User: The target is a DUF4440 domain-containing protein from Bursaphelenchus.

Target sequence: MGFSTEEVEKLLQIVEKRQDHGFENKDLDEIASTYAENAVLIHKDNSVVRGNKAIADSFAAFFGVKFEVEKNAAYDINKGEYLMRKGRFRLPGKEWFNFMQLHEKQLNGEYLIIHDEFEFKQ

Starting minibinder: QPPPEFESEEEYEEFKRIKDQYLLDLVRFFRENPDIDDAKAYNRLLEEFKKKYASLFYFDENDEFVFVPLQ

Predicted structure:
């Protein structure tokens, strides 16, 4: 039996709040802790970054930038083995760009991001 | 009870089944292509994968599933 929408949102909020806290405090270790060790970050048509530490390091340039973020649909996949968040982000007054974060259930029951991808066009 | 855009419970259940299968296949695509380091090649392959499902649904401007009704 798969997870309900409410269960998916509750589980995702745990890791998402930890990531938000990491960004608010410019805490690269906390940000990295929300990604699986072998996670991938894909800037569509631009670049690929692999590894949770490298992914967190790549976000350091955006500390202090005020993005507006809207969390859209979240999905259960394979009875809670994976959870997917879709959403969008923008600089205030600018166009929206889509993102998607796929989370995998770890052996300890925690969900970590294994695949993160976003649109951004210069 | 099915959402208003579906004509029957059967149509809604089929949409949910197709969506679940798509998401599972998408996870497999991500795992089977872990060494694609060219973001443009990756996106091209991803778009080819999505085309297999284009007759069944598409994504709106919010990247949400929209079911394509059968004729």
């Amino acid at each position: 039996m798969g997870f309900s929408t409410e269960e998916v949102e509750k589980l995702l909020q745990i890791v998402e709040k930890r990531q938000d806290h990491g960004f608010e405090n410019k805490d690269l270790d906390e940000i990295a802790s929300t990604y699986a060790e072998n996670a991938v970050l894909i800037h569509k048509d631009n670049s690929v970054v692999r590894g949770n530490k490298a992914i967190a390091d790549s976000f350091a340039a955006f500390f202090g930038v005020k993005f507006e973020v809207e969390k859209n649909a979240a999905y259960d996949i394979n009875k809670g083995e994976y959870l997917m968040r879709k959403g969008r982000f923008r600089l205030p007054g600018k166009e929206w760009f889509n993102f998607m974060q796929l989370h995998e259930k770890q052996l300890n029951g925690e969900y970590l991001i294994i695949h993160d991808e976003f649109e951004f066009k210069q | 009870q099915p959402p208003p855009e579906f004509e029957s419970e059967e149509e809604y259940e089929e949409f949910k089944r197709i969506k679940d299968q798509y998401l599972l296949d998408l996870v497999r695509f991500f795992r089977e292509n872990p060494d694609i380091d060219d973001a443009k090649a990756y996106n091209r392959l991803l778009e080819e994968f999505k085309k297999k499902y284009a007759s069944l649904f598409y994504f709106d401007e919010n990247d949400e599933f929209v079911f394509v009704p059968l004729q």

All structures and binding outcomes here are computational predictions, not measurements.

Is the mutant with D20Q, E61K and E64I a stronger binder than the starting design?

Reply: Yes, it is predicted to be stronger, and it becomes the working design. Binder D20 has no stable partner, whereas Q20 hydrogen-bonds to the backbone of target D76 and N78. Binder E64 only grazes target A73 and Y75, while I64 rests against target N72 and K86. Binder K61 adds a backbone hydrogen bond to target N98, despite sitting near the like charge of target R88. Any of the three could contribute.

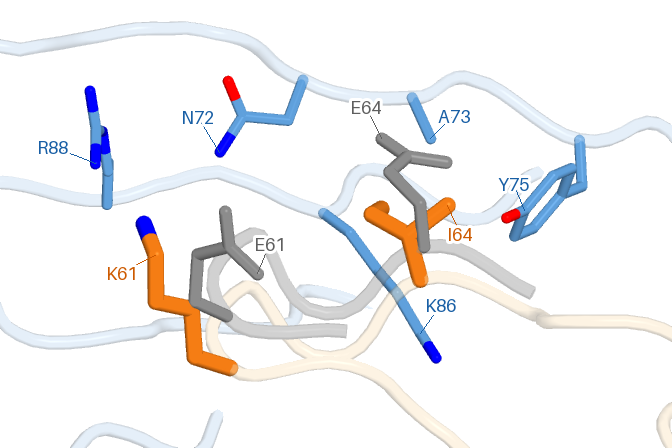
Binder replacements E64I and E61K, with old side chains in gray, new ones in orange, and target N72, A73, Y75, K86 and R88 in blue. Here and below, any dashes link polar atoms that lie close in one sampled model; the text goes by what most predictions agree on, which may be fewer bonds.

User: Does F30I do anything to binding at all?

Reply: Yes, it strengthens predicted binding and is carried forward. In the binder's first helix, F30 lies against target M100, L102 and H115, while I30 keeps only H115. Binder Q20 also loses its bond to target N78. The smaller hydrophobic side chain may fit the target's sheet more comfortably, but the contacts don't explain the gain.

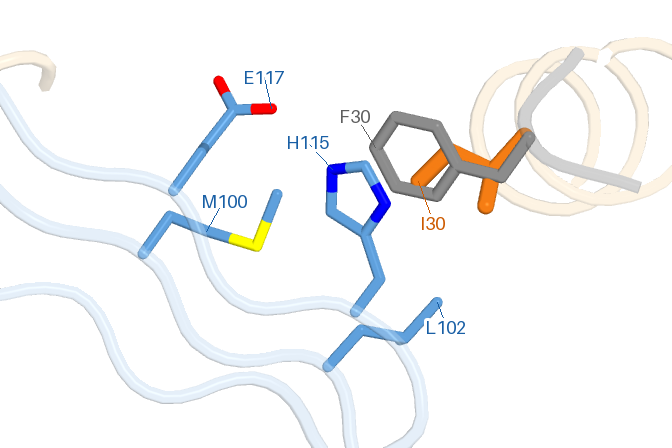
F30I beside target M100, L102, H115 and E117.

User: I'm tempted to drop L46E from the panel. Would that mean missing a better binder?

Reply: No, drop it; predicted binding declines. L46, in the binder's second helix, just brushes target E117. Glutamate puts a negative charge beside that acidic residue, so repulsion is a likely cause. Binder K50 also ends up near the like charge of target K44.

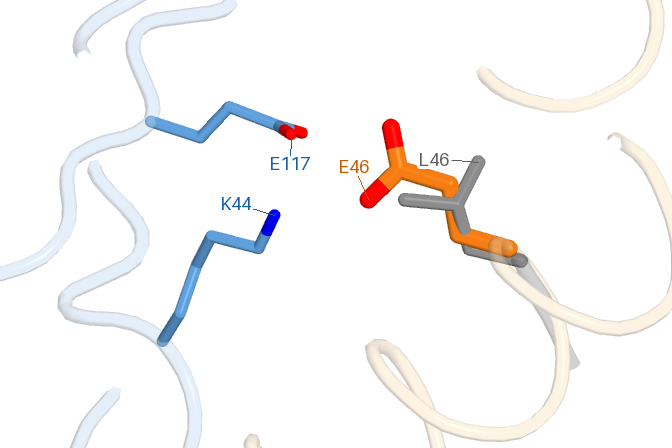
L46E with target K44 and E117.

User: Would E10A, L46E and K52R together tighten or loosen the grip on the target?

Reply: Loosen it, according to the prediction. Binder positions 10 and 52 make no lasting contact before or after. Binder E46 now forms a salt bridge with target K44 but remains close to target E117, which suggests that the bridge cannot make up for an acid placed here.

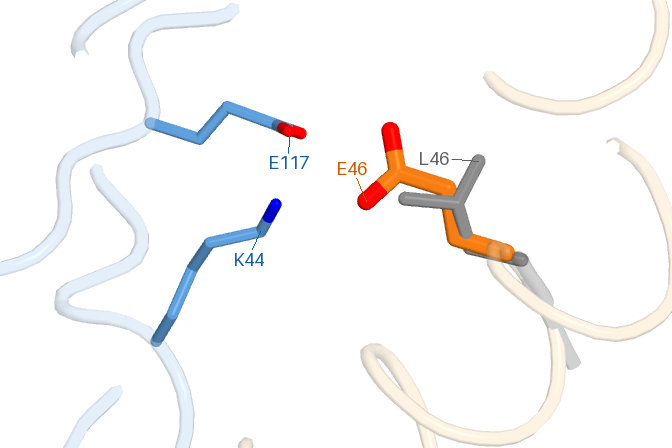
L46E, shown with target K44 and E117.

User: Is the D37W, D38L and I64W mutant a stronger binder than the working design?

Reply: No, it is predicted to be far weaker. In the binder's loop, D37 trades its salt bridge with target R50 for tryptophan packing against target I42, and position 38 loses a light touch on target V48. Binder W64 lies against target A73, Y75 and K86. The binder shifts, and its A39 leaves target D45, N46 and S47. Both the lost charge pair and the added bulk are plausible causes.

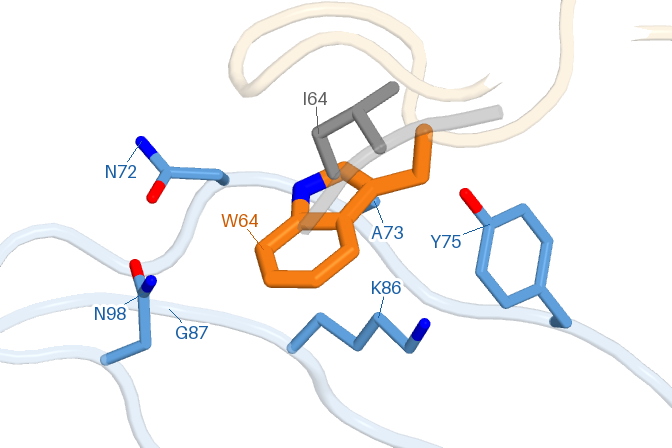
I64W among target N72, A73, Y75, K86, G87 and N98.

User: Does F49L have any effect on binding?

Reply: Not really, it's predicted to be neutral. Neither phenylalanine nor leucine at this position in the binder's second helix holds a contact with the target. The working design keeps F49.

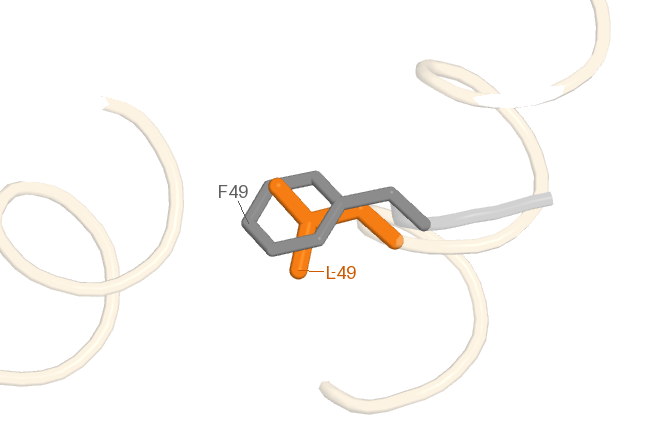
F49L, with no target residue near enough to draw.

User: If I drop the mutant with P2T, D35G and I36N, do I miss a better binder?

Reply: No, it is expected to bind about the same. Binder position 2 stays out of contact. The loop replacements remove D35's light touch and I36's backbone hydrogen bond, both to target R50. However, binder N33 gains a hydrogen bond to that arginine and binder D37 settles against target V48, which may compensate.

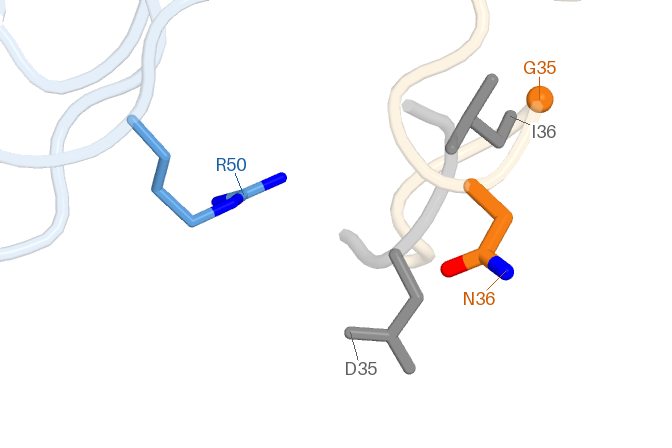
I36N and D35G with target R50.

User: Would L24V, I36V and F65P tighten or loosen the grip?

Reply: Neither, the prediction suggests. Binder V24 only skims target I77 and N78, where leucine packs. Binder V36 loses the backbone bond to target R50, and P65 gives up phenylalanine's packing against target Y75. These thinner contacts don't explain why the outcome holds level, and the working design stays as it is.

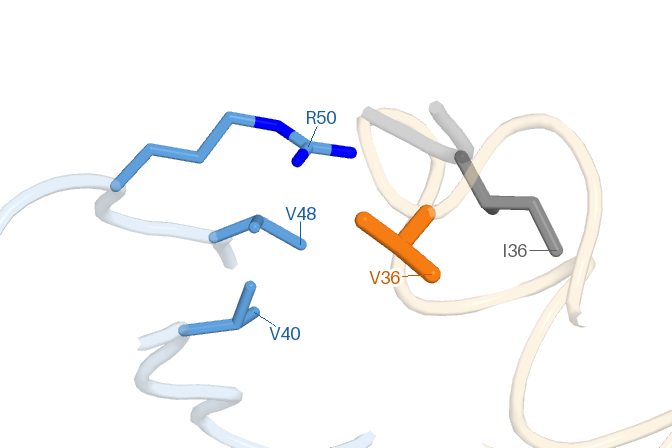
I36V near target V40, V48 and R50.

User: Is the Q20N, K40Q and Y42Q mutant a stronger binder?

Reply: No, its computed binding is much weaker. Binder Y42 sits against target I42 and H115 and hydrogen-bonds to target H115 and E117. Glutamine keeps none of this and merely grazes target K86. Binder Q40 loses lysine's contact with target D45, and N20 bonds to the backbone of target N78 instead of D76. The binder moves, breaking its D37 salt bridge to target R50. Losing the tyrosine's ring and hydroxyl is the likeliest cause, though it isn't isolated.

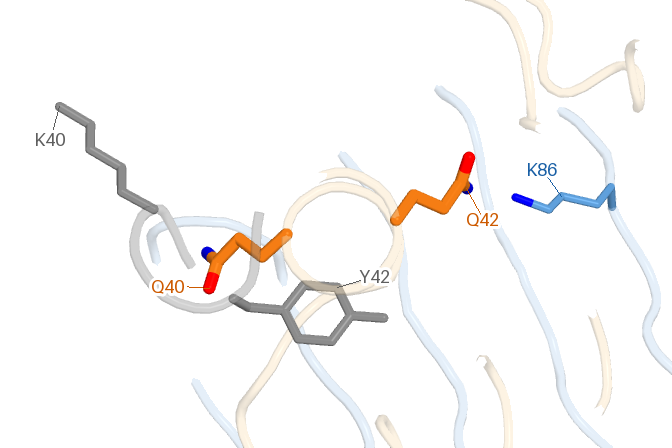
Y42Q and K40Q with target K86, the old binder overlaid on the new pose.

User: Do L23E, A39L and K61P do anything to binding?

Reply: Yes, they greatly weaken it in the model. Binder L23 covers a hydrophobic patch of target Y75, I77 and M84. Glutamate hydrogen-bonds to that tyrosine but loses the methionine, and burying a charge there is probably costly. Binder L39 adds target V48 to alanine's contacts, yet its bulk may displace the second helix, since binder K40 and Y42 lose packing against target D45 and H115, respectively. Binder P61 also loses the backbone bond to target N98.

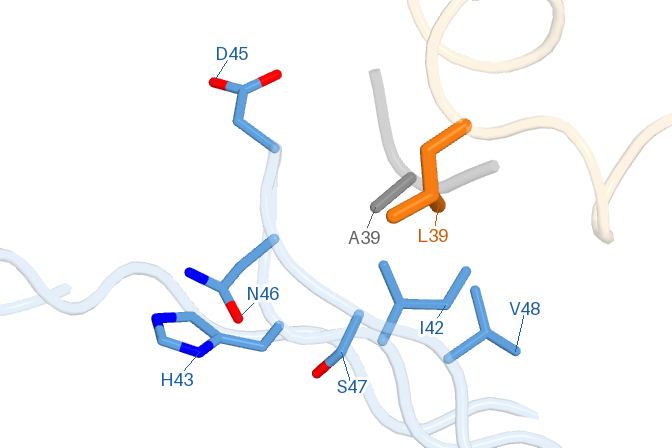
A39L with target I42, H43, D45, N46, S47 and V48.

User: I'm tempted to leave out the K19R, K61V and F65Y mutant. Would I miss a better binder?

Reply: No, leave it out; modelled binding falls. Binder R19 packs more fully against target Y75 than lysine does, and V61 keeps the bond to target N98 without a like charge beside target R88. But binder Y65 leaves target Y75, and binder N62 and D63 lose their contacts with target R88 and K86. Those losses may outweigh the gains.

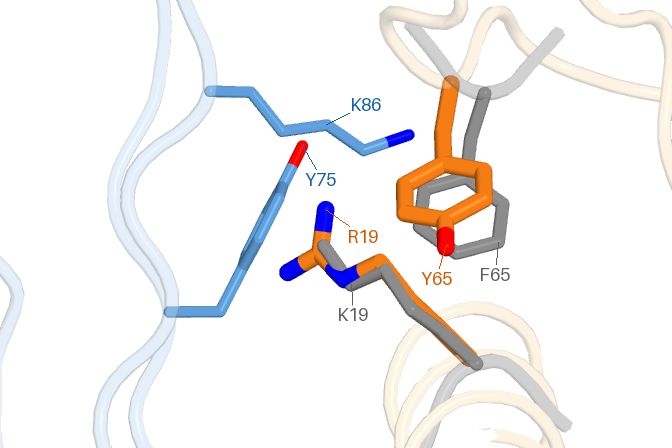
F65Y and K19R with target Y75 and K86.

User: Would L24D, R31K and I36L tighten or loosen the hold?

Reply: They are predicted to loosen it. Binder K31 preserves arginine's hydrogen bond to target Y82 and salt bridge with target E104. Binder D24 hardly reaches target I77 and N78, and L36 loses the backbone bond to target R50. Similar losses are tolerated in the mutant carrying L24V and I36V, so the particular side chains may matter, perhaps the acid beside hydrophobic target I77.

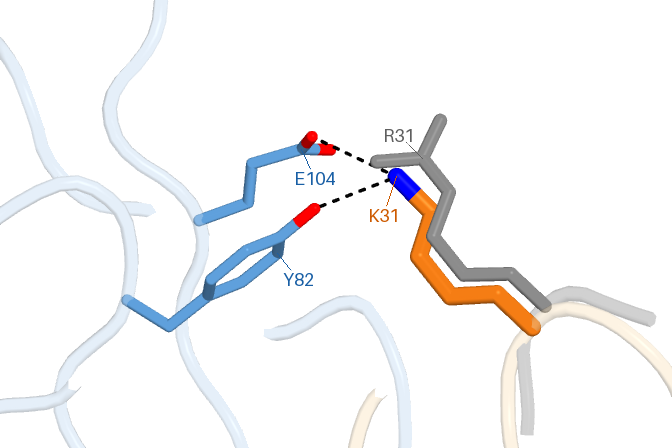
R31K beside target Y82 and E104.

User: Does the mutant with D35N, D37P and A39L bind more strongly than the working design?

Reply: No, it is expected to bind far more weakly. Binder position 35 grazes target R50 either way, but P37 cannot keep the salt bridge to it. Binder L39 meets target I42 and D45, giving up alanine's contacts with target N46 and S47, and binder Y42 loses its hydrogen bond to target H115. Both mutants containing A39L disturb the second helix, hinting that there is little room at this position.

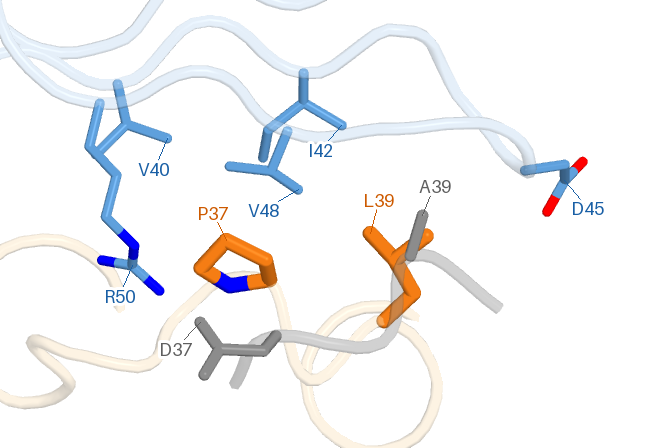
A39L and D37P with target V40, I42, D45, V48 and R50, the old binder overlaid on the new pose.

User: Does E7A change binding at all?

Reply: Not really, the computed effect is neutral. This binder loop position has no steady partner on the target as either glutamate or alanine, so its charge seems to matter little. E7 stays.

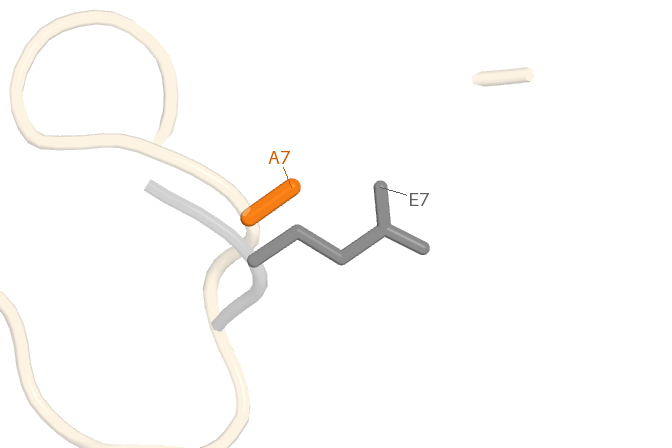
E7A, with no target residue within drawing range.

User: Would dropping the E10A, L24K and P34A mutant mean missing a better binder?

Reply: Yes, keep it; it is predicted to bind better and becomes the working design. Binder position 10 remains out of contact. Binder K24 keeps leucine's packing against target N78 but not I77. Binder A34 retains the backbone bond to target R50, and neighbouring D35 gains one, perhaps because removing proline lets the loop adjust. Farther away, binder F59 meets target K86, while binder K61 leaves the like charge of target R88 and loses its bond to target N98. No single replacement can take the credit.

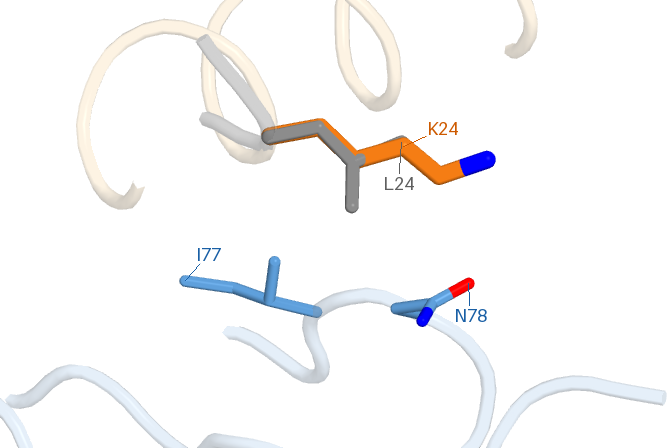
L24K beside target I77 and N78.

User: Would R28K, I36N and F67W tighten or loosen the grip?

Reply: Loosen it, in the model. Binder positions 28 and 67 have no persistent contact in either form, and N36 keeps the backbone bond to target R50, so the direct contacts don't explain it. The effect may be indirect: binder F59 leaves target K86, and binder N62 and D63 lose hydrogen bonds to target A73 and N72, although other bonds form.

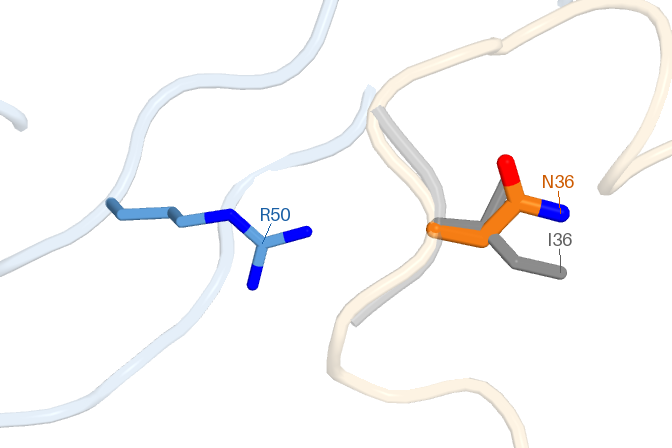
I36N with target R50.

User: Is the mutant with R31K alone a stronger binder?

Reply: No, it is predicted to be equivalent, and R31 stays. Both side chains lie against target Y82, hydrogen-bond to it and form a salt bridge with target E104, so either long, positive residue seems to serve. That points toward L24D or I36L in the earlier mutant containing R31K, though the working design has since changed.

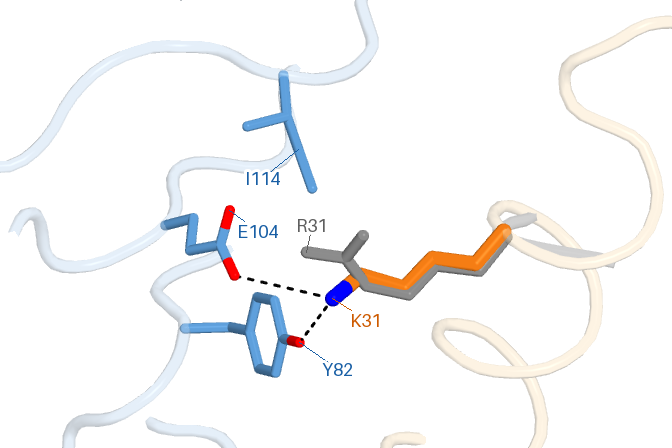
R31K with target Y82, E104 and I114.

User: Do R31E, D37Y and F65Y affect binding?

Reply: Yes, they weaken predicted binding. Binder E31 still hydrogen-bonds to target Y82 but now faces target E104 with a like charge. Binder Y37 leans on target R50 without aspartate's salt bridge. Binder Y65 moves from target Y75 to target K86, M100 and E117, while binder Y42 loses its bond to that glutamate. The two lost salt bridges plausibly contribute.

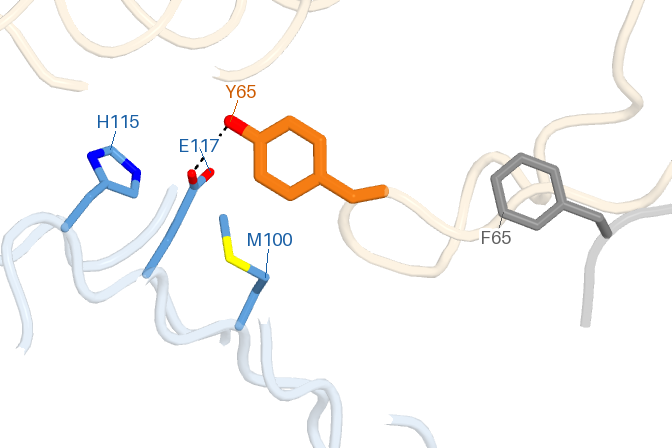
F65Y with target M100, H115 and E117, the old binder overlaid on the new pose.

User: I'm tempted to drop the K24T, D37Y and N43T mutant. Would that cost me a better binder?

Reply: No, drop it; computed binding declines. Binder T43 gains a hydrogen bond to the backbone of target D45 but loses asparagine's contact with target K44. Binder T24 leaves target N78, and Y37 only brushes target V48 and R50. The missing salt bridge at binder position 37 is again a suspect.

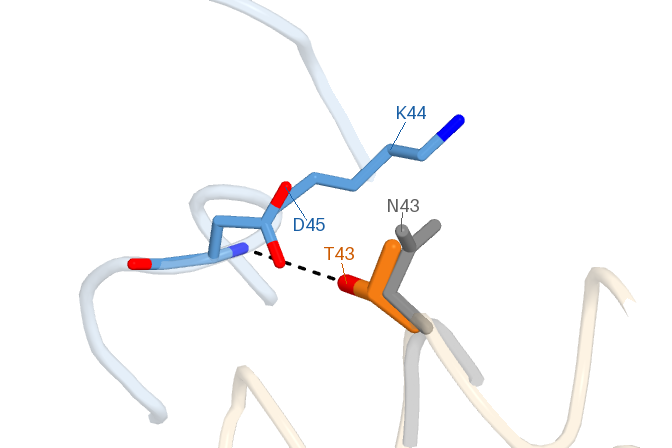
N43T beside target K44 and D45.

User: Which design is best overall?

Reply: The one carrying E10A, D20Q, L24K, F30I, P34A, E61K and E64I. It is predicted to bind far better than the start, with a confidently modelled interface.

Final sequence: QPPPEFESEAEYEEFKRIKQQYLKDLVRFIRENADIDDAKAYNRLLEEFKKKYASLFYFDKNDIFVFVPLQ

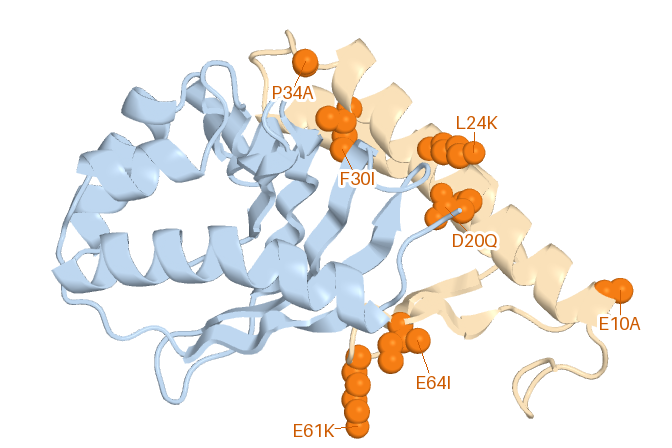
The whole final complex, with the target in pale blue, the binder in pale orange and side chains that differ from the start as orange spheres.

User: What does this target want from a binder?

Reply: The predictions favor a hydrophobic helix face against the target's sheet. Binder L23 and V27 cover target Y75, I77, Y82, M84 and L102, and isoleucine does better than phenylalanine at binder position 30, beside target H115. Polar residues flank this face: binder Q20 bonds to the backbone of target D76 and N78, and arginine or lysine at binder position 31 pairs with target E104.

In the following loop, they favor backbone hydrogen bonds to target R50 and a salt bridge to it from binder D37. Every mutant replacing that aspartate fares worse, although none changes it alone. The second helix appears to need a small residue at binder position 39, against target D45, N46 and S47, and a tyrosine at binder position 42 to reach target H115 and E117. Binder F59, N62, D63 and F65 extend the interface over target N72, A73, Y75 and K86.

The clearest thing to avoid is an acid at binder position 46, near target E117. Combined replacements also argue, less directly, against acids at binder positions 23, 24 and 31, leucine at 39, tyrosine at 65 and the loss of binder Y42. Single replacements away from the interface leave predicted binding about the same.